# Mutating a nanobody against an AraC/XylS-type protein

The target is an HTH AraC/XylS-type domain-containing protein from Intestinibaculum porci.

Target sequence: MVTKFPRQQIDLQEKQKSYTDLAIRYIEANYSQPINISSIANALHIERTYLYRLFKERTGMLPKDFLITYRLKRSCSLLTETTQPIKVIALSVGYEDALYFSRLFKHTYHCTPTQYRQSHQLIISS

Starting nanobody, numbered sequentially along the chain: QVQLVESGGGLVQAEGSLRLSCLVSGDTSGAIYLGWYRQAPGKQREFVARIYPAGNTKYADSVRGRFTISKDNSKKTLYLQMGSLQPEDTAVYYCRLEGLRTYWGQGTQVTVSS

Predicted complex (target, then binder):
């Protein structure tokens, strides 16, 4: 007979942690593609509402916000490490609409992608 | 994996100056801002200043004109130059990096004597 803690409750907590980790890994592997919460939920074989709640509880972020933040983080590396046009960078991180990408970027970083690149071309982080 | 280590705190007389440093290590790519917060005894932690990657800054009203935030990317160091210090500036000062995750330093004590 197992201990005084119900095995069922422990298994649920492990499963919820696993789903969150899998969702994050899915985003990190697929961020450049047109994914959404439905894509993630379907891949994990769980309901969208459950994924939304679980992800928010464990990460403090909505899945959509995590995806946006992750894509913008990846774009920062491309902006400073390459000379690729802004449109190419936007596509590389999952945005077909470069104007939309630029607006998201400016909202987050308080400068345009072009301004970000120009201000960091002289910064060596090695 | 980011680490933030503050230094430069101490005891200073009113109207004096002090420069805080925050050494940043690890991968900071994509960071949204670096900033300073402070917490006086019995009070909530409050915003002091932040700097965005392009150099834009924001300050709490209580420190505007007296404090200057800056960064030296070659030294991987965030600075807070504090001037015209008053006893009410006494607090533990924390370095913060905001991004996909939030990172805090352990804090450095600043005490301003009257």
């Amino acid at each position: 007979m197992v201990t005084k803690f119900p095995r069922q409750q422990i298994d649920l907590q492990e499963k919820q942690k696993s789903y969150t980790d899998l969702a994050i890994r899915y985003i990190e592997a697929n961020y450049s593609q047109p994914i959404n919460i439905s894509s993630i939920a379907n891949a994990l074989h769980i309901e969208r509402t459950y994924l939304y709640r679980l992800f928010k509880e464990r990460t403090g972020m909505l899945p959509k916000d995590f995806l946006i933040t992750y894509r913008l983080k990846r774009s920062c590396s491309l902006l400073t490490e390459t000379t690729q046009p802004i449109k190419v960078i936007a596509l590389s991180v999952g945005y077909e609409d470069a104007l939309y990408f630029s607006r998201l970027f400016k909202h987050t970083y308080h400068c345009t992608p072009t301004q970000y690149r120009q201000s960091h071309q002289l910064i060596i982080s090695s | 994996q980011v680490q933030l280590v503050e230094s430069g705190g101490g005891l200073v007389q009113a109207e004096g100056s002090l420069r805080l440093s925050c050494l940043v290590s690890g991968d900071t790519s994509g960071a949204i801002y670096l900033g300073w917060y402070r917490q006086a005894p019995g009070k909530q932690r409050e915003f002091v200043a932040r700097i965005y990657p392009a150099g834009n800054t924001k300050y709490a009203d209580s420190v505007r004109g007296r404090f200057t935030i800056s960064k030296d990317n070659s030294k991987k160091t965030l600075y807070l130059q504090m001037g015209s210090l008053q006893p009410e500036d006494t607090a533990v000062y924390y370095c913060r990096l905001e991004g996909l995750r939030t990172y805090w330093g352990q804090g450095t004590q600043v005490t301003v004597s009257s």

All structures and outcomes here are computed predictions, untested by experiment.

1. The L100V mutant is expected to be a weaker binder than the starting design. In the nanobody's CDR3, L100 rests against target F66, T69 and Y70, whereas the mutant cannot be placed reliably. The shorter valine may fail to reach this largely aromatic patch.

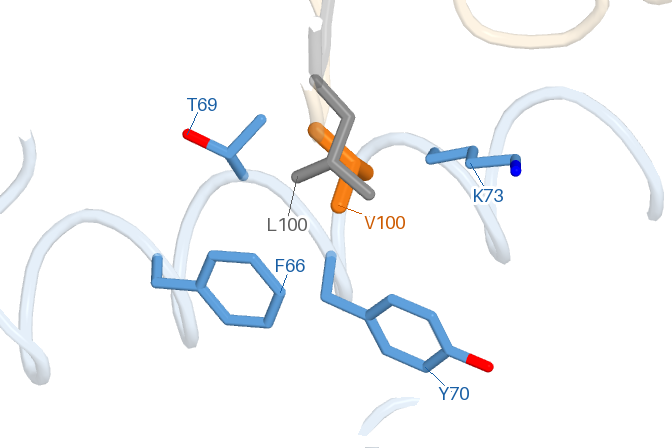
L100V beside target F66, T69, Y70 and K73, with the old side chain gray, the new one orange and target residues blue. Here and below, any dashes link polar atoms that lie close in one sampled model; the text follows the consensus of the predictions, so the two can differ.

2. Y52K, in CDR2, is expected to give a much weaker binder. Y52 lies against target H110, and with lysine no dependable binding arrangement emerges. A flexible, charged chain is probably a poor substitute for the flat ring.

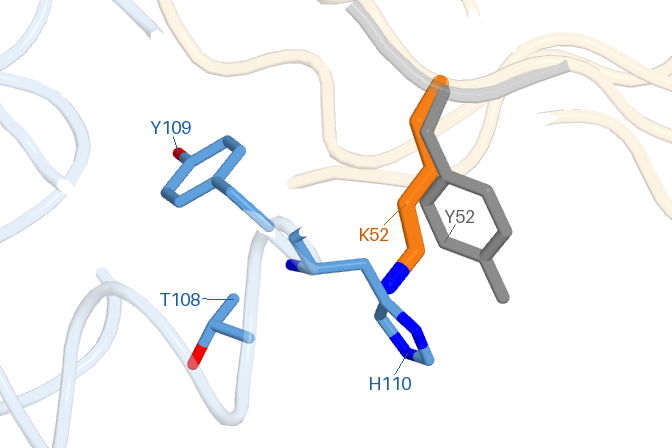
Y52K overlaid on the earlier design's pose, with target T108, Y109 and H110.

3. With D27Y in CDR1, a much weaker binder is expected. D27 only grazes target K73, yet the mutant's position on the target becomes uncertain. Losing an attraction between opposite charges could contribute.

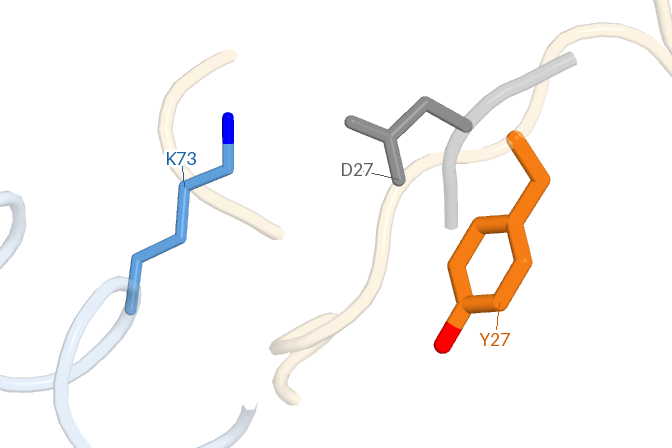
D27Y overlaid on the earlier design's pose, with target K73.

4. The CDR1 mutation G30Q is expected to make the nanobody a far weaker binder. The backbone of G30 hydrogen-bonds to target Y109, while the mutant has no clear placement. The loop may need glycine's small size or flexibility to make that bond.

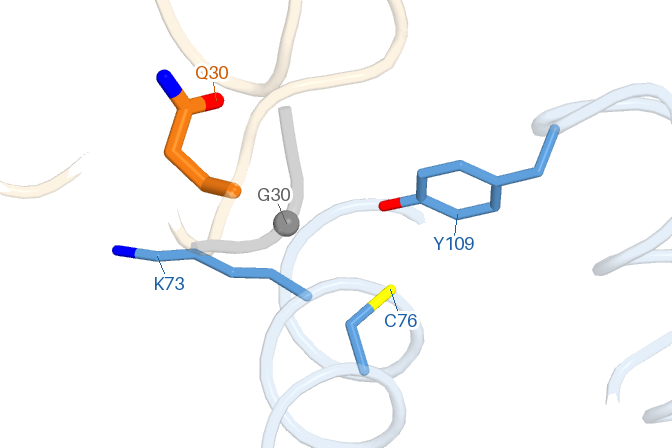
G30Q overlaid on the earlier design's pose, with target K73, C76 and Y109.

5. For G30F, the expectation is a far weaker binder. Replacing the glycine that bonds to target Y109 again leaves the complex poorly defined. Polar and aromatic replacements fare alike, suggesting a problem of space or backbone shape.

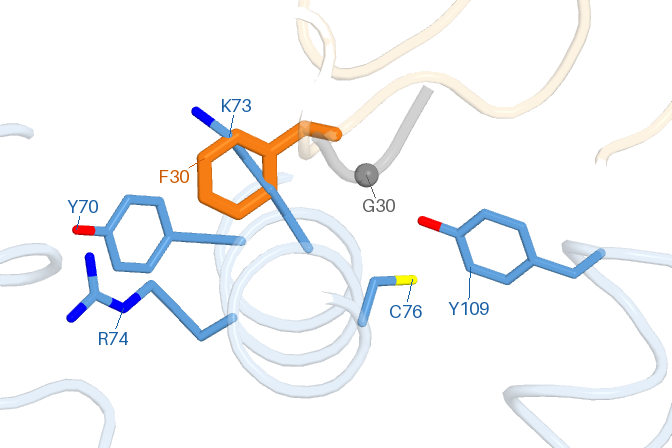
G30F overlaid on the earlier design's pose, with target Y70, K73, R74, C76 and Y109.

6. K58E, in CDR2, is expected to give a stronger binder and becomes the running best. Both side chains make only marginal contact with target H110, so contacts do not explain the gain. A negative charge may better suit a target rich in lysine and arginine.

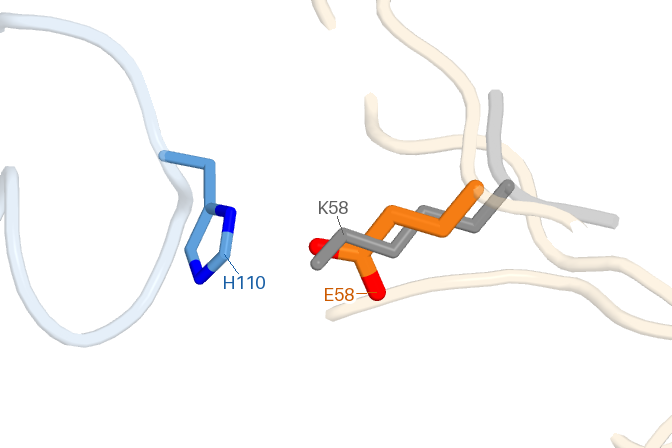
K58E beside target H110.

7. Together, I32Y in CDR1 and N56S in CDR2 are expected to yield a weaker binder than the running best. Y32 retains isoleucine's packing against target T108 and Y109, and adds packing and a hydrogen bond with T69. Binder N56, which initially bonded to the backbone of target H110, now only brushes that residue, as does S56. The added contacts do not explain the decline, and neither mutation can be blamed alone.

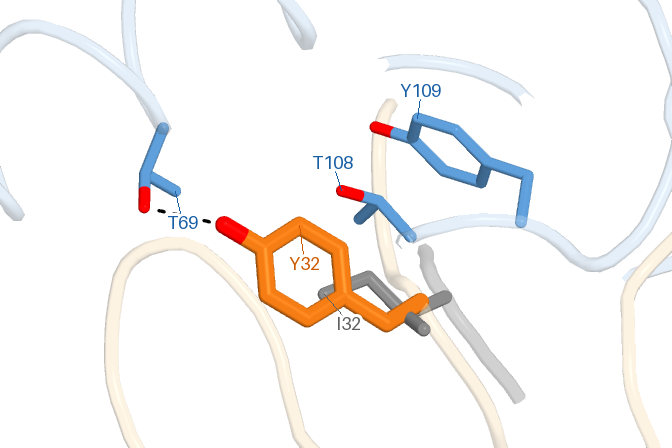
I32Y beside target T69, T108 and Y109.

8. The CDR2 pair A54V and N56Y is expected to make a stronger binder, and both mutations are carried forward. V54 keeps alanine's contact with target C111 and also reaches S119. Y56 settles against target H110, which asparagine hardly met, and binder Y52 gains contact with target Y109. The larger side chains probably fill this region better, though their separate contributions are unknown.

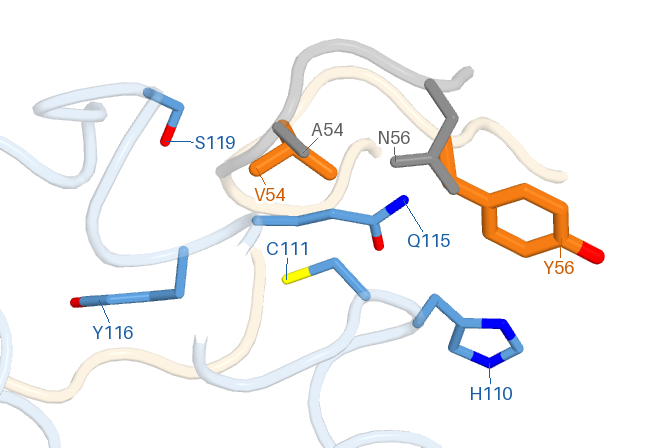
A54V and N56Y beside target H110, C111, Q115, Y116 and S119.

9. V54F is expected to produce a weaker binder than the new running best. Phenylalanine preserves valine's contacts with target C111 and S119 and adds Q115. Touching more residues need not mean fitting better, and the ring may be too bulky here.

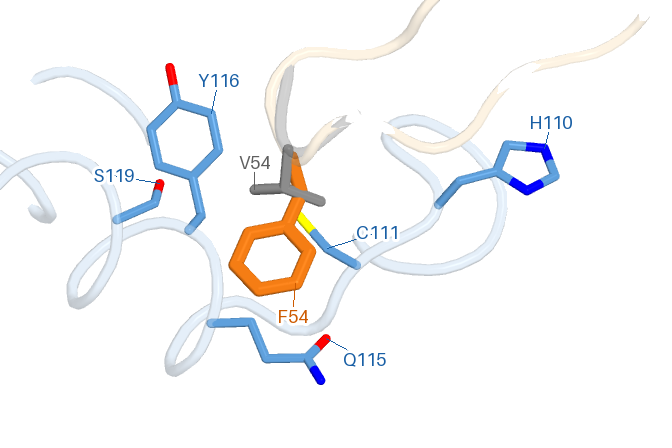
V54F beside target H110, C111, Q115, Y116 and S119.

10. With L97I in CDR3, a weaker binder is expected. Neither residue contacts the target consistently, so the interface offers no direct explanation. Isoleucine branches closer to the backbone and might alter how the loop sits.

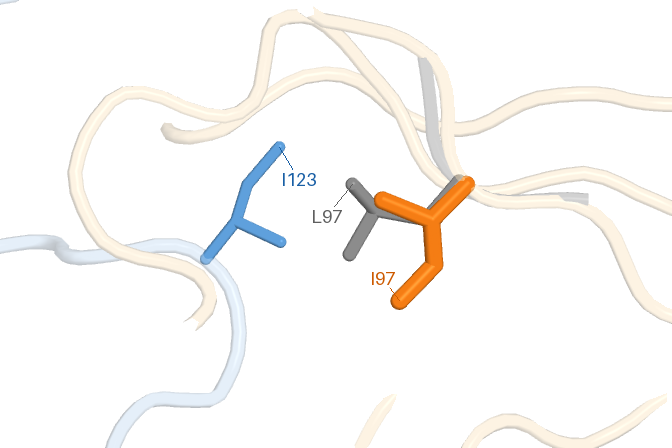
L97I with target I123.

11. Combining G30N and E58D is expected to give a much weaker binder. N30 lies against target K73, but glycine's backbone bond to Y109 is gone, and the shorter D58 loses a faint contact with target H110. The earlier G30 mutants cast suspicion on G30N, although this pair does not isolate it.

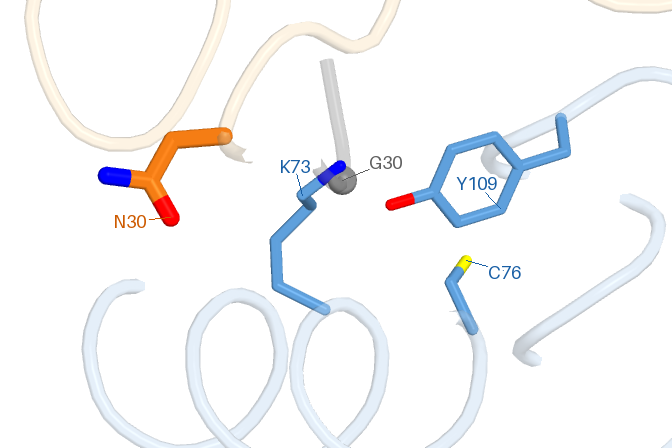
G30N beside target K73, C76 and Y109.

12. The CDR2 mutant P53N is expected to be a far weaker binder. P53 nestles against target Y109 and Y116, and with asparagine the nanobody has no reliable placement. Proline both stiffens a loop and packs well against aromatic rings, and either property could matter.

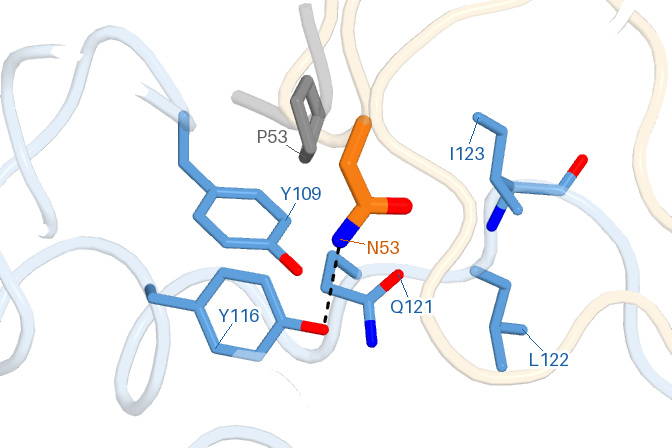
P53N beside target Y109, Y116, Q121, L122 and I123.

13. When I32S accompanies P53A, a much weaker binder is expected. I32 contacts target T108 and Y109, and P53 contacts target Y109 and Y116. Shrinking both leaves the complex uncertain, plausibly because too little nonpolar surface remains around Y109.

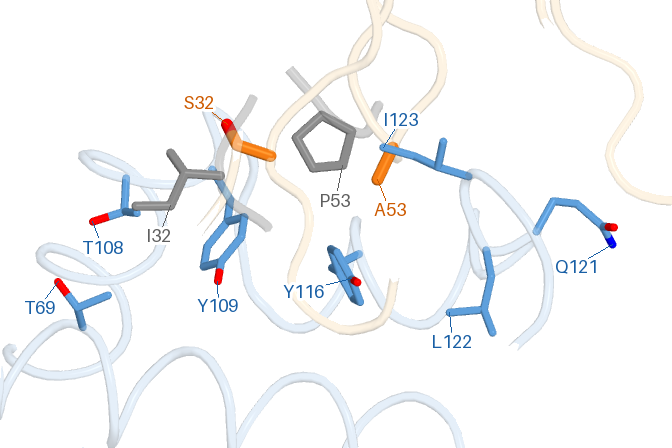
I32S and P53A with target residues including T108, Y109 and Y116.

14. I32W with L100Y is expected to make a far weaker binder. W32 still meets target T108 and Y109. Y100 keeps leucine's contacts, here target F66, T69, Y70 and K73, and adds a hydrogen bond to target E28. However, binder P53 loses its packing against target Y109, suggesting that one or both larger rings shift the interface.

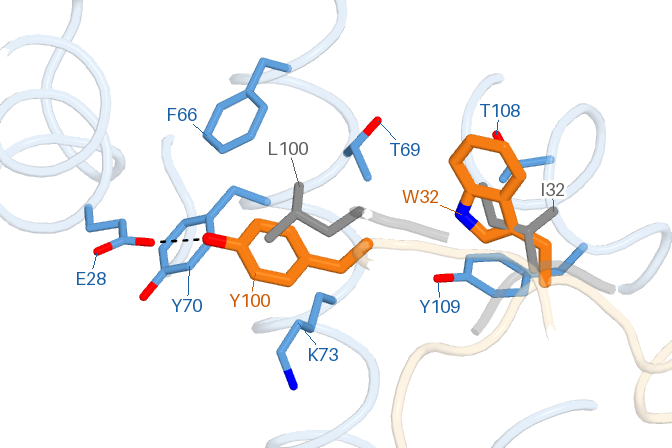
I32W and L100Y beside target E28, F66, T69, Y70, K73, T108 and Y109.

15. S29Q, in CDR1, is expected to give a stronger binder and joins the running best. Serine just brushes target K73, while the longer glutamine also skims C76, S77, T80, E81 and Y116. Its amide may suit this largely polar surface, but such light contacts make the explanation tentative.

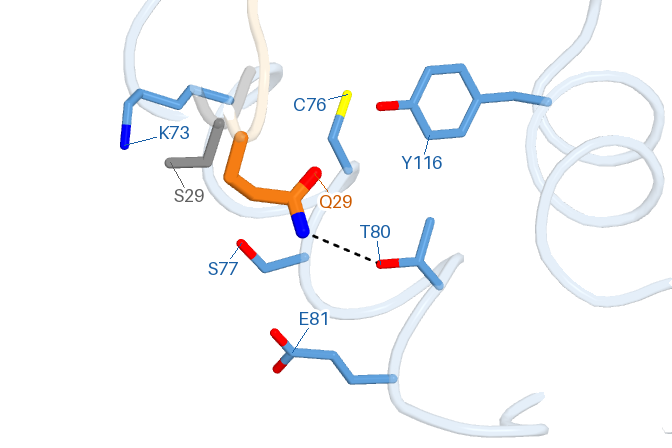
S29Q beside target K73, C76, S77, T80, E81 and Y116.

16. For Y52P, the expectation is a much weaker binder. In the running best, Y52 lies against target Y109 and H110, whereas the mutant has no well-defined position. Proline removes the aromatic ring and may also distort CDR2.

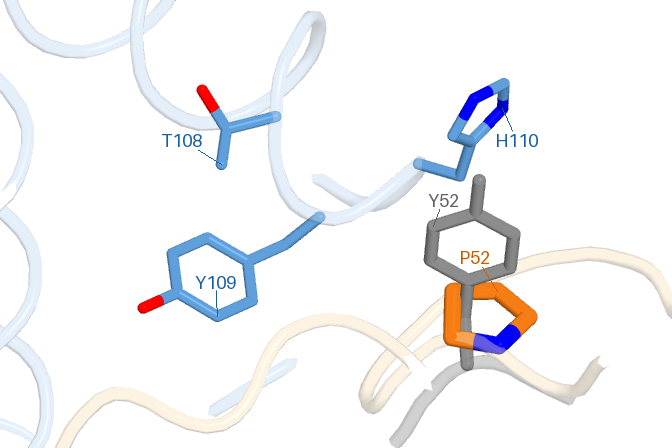
Y52P overlaid on the earlier design's pose, with target T108, Y109 and H110.

17. The mutant carrying Y52I and L100I is expected to be a far weaker binder. It alters both the ring against target Y109 and H110 and the leucine against target F66, T69, Y70 and K73, and no dependable complex results. Hydrophobicity alone seems insufficient at one or both positions.

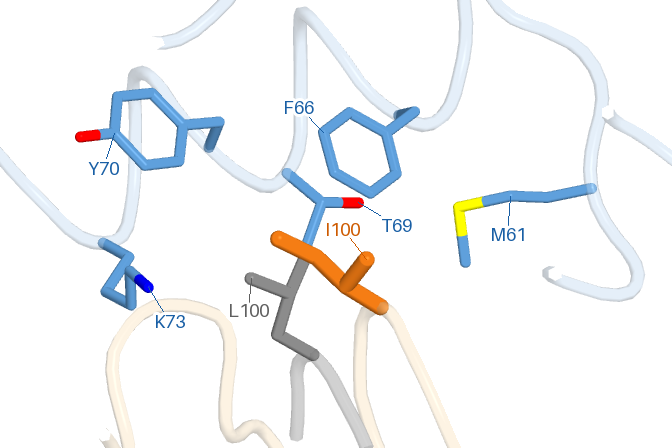
L100I beside target M61, F66, T69, Y70 and K73.

18. With P53I, a much weaker binder is expected. Proline's contacts with target Y109 and Y116 give way to an uncertain placement. Since nonpolar isoleucine and polar asparagine both fare badly, proline's shape or rigidity is probably what counts.

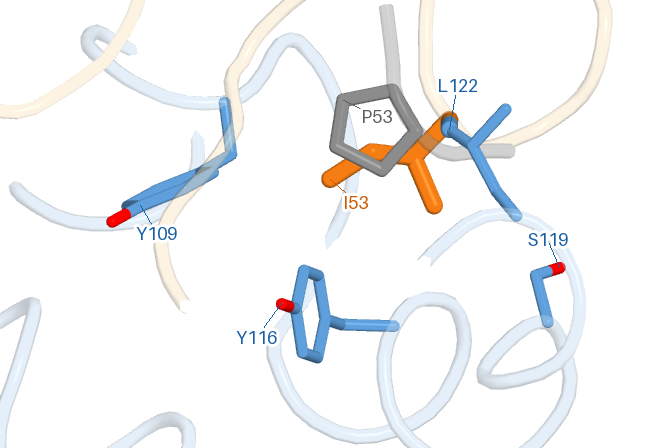
P53I beside target Y109, Y116, S119 and L122.

The best design overall is mutant 15, which carries S29Q, A54V, N56Y and K58E. It is expected to be a much stronger binder than the starting nanobody, and its interface is predicted with moderate confidence.

Final sequence: QVQLVESGGGLVQAEGSLRLSCLVSGDTQGAIYLGWYRQAPGKQREFVARIYPVGYTEYADSVRGRFTISKDNSKKTLYLQMGSLQPEDTAVYYCRLEGLRTYWGQGTQVTVSS

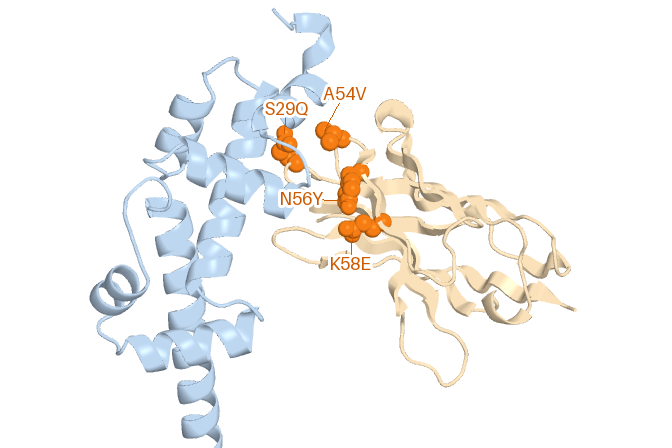
The whole final complex, with the target pale blue, the binder pale orange and side chains that differ from the start as orange spheres.

The predictions favor a binder that surrounds target Y109 with a backbone hydrogen bond from G30, a medium-sized nonpolar side chain at I32, an aromatic ring at Y52 and a proline at position 53. Leucine at binder position 100 covers a second patch, around target F66 and Y70. Nearby, they favor valine at 54 together with tyrosine at 56, against target C111, S119 and H110, and at the binder's edges glutamine at 29, aspartate at 27 and glutamate at 58. They argue against replacing G30, Y52 or P53, against phenylalanine at 54, valine at 100 or isoleucine at 97, and, on the evidence of paired mutations only, against large rings at 32.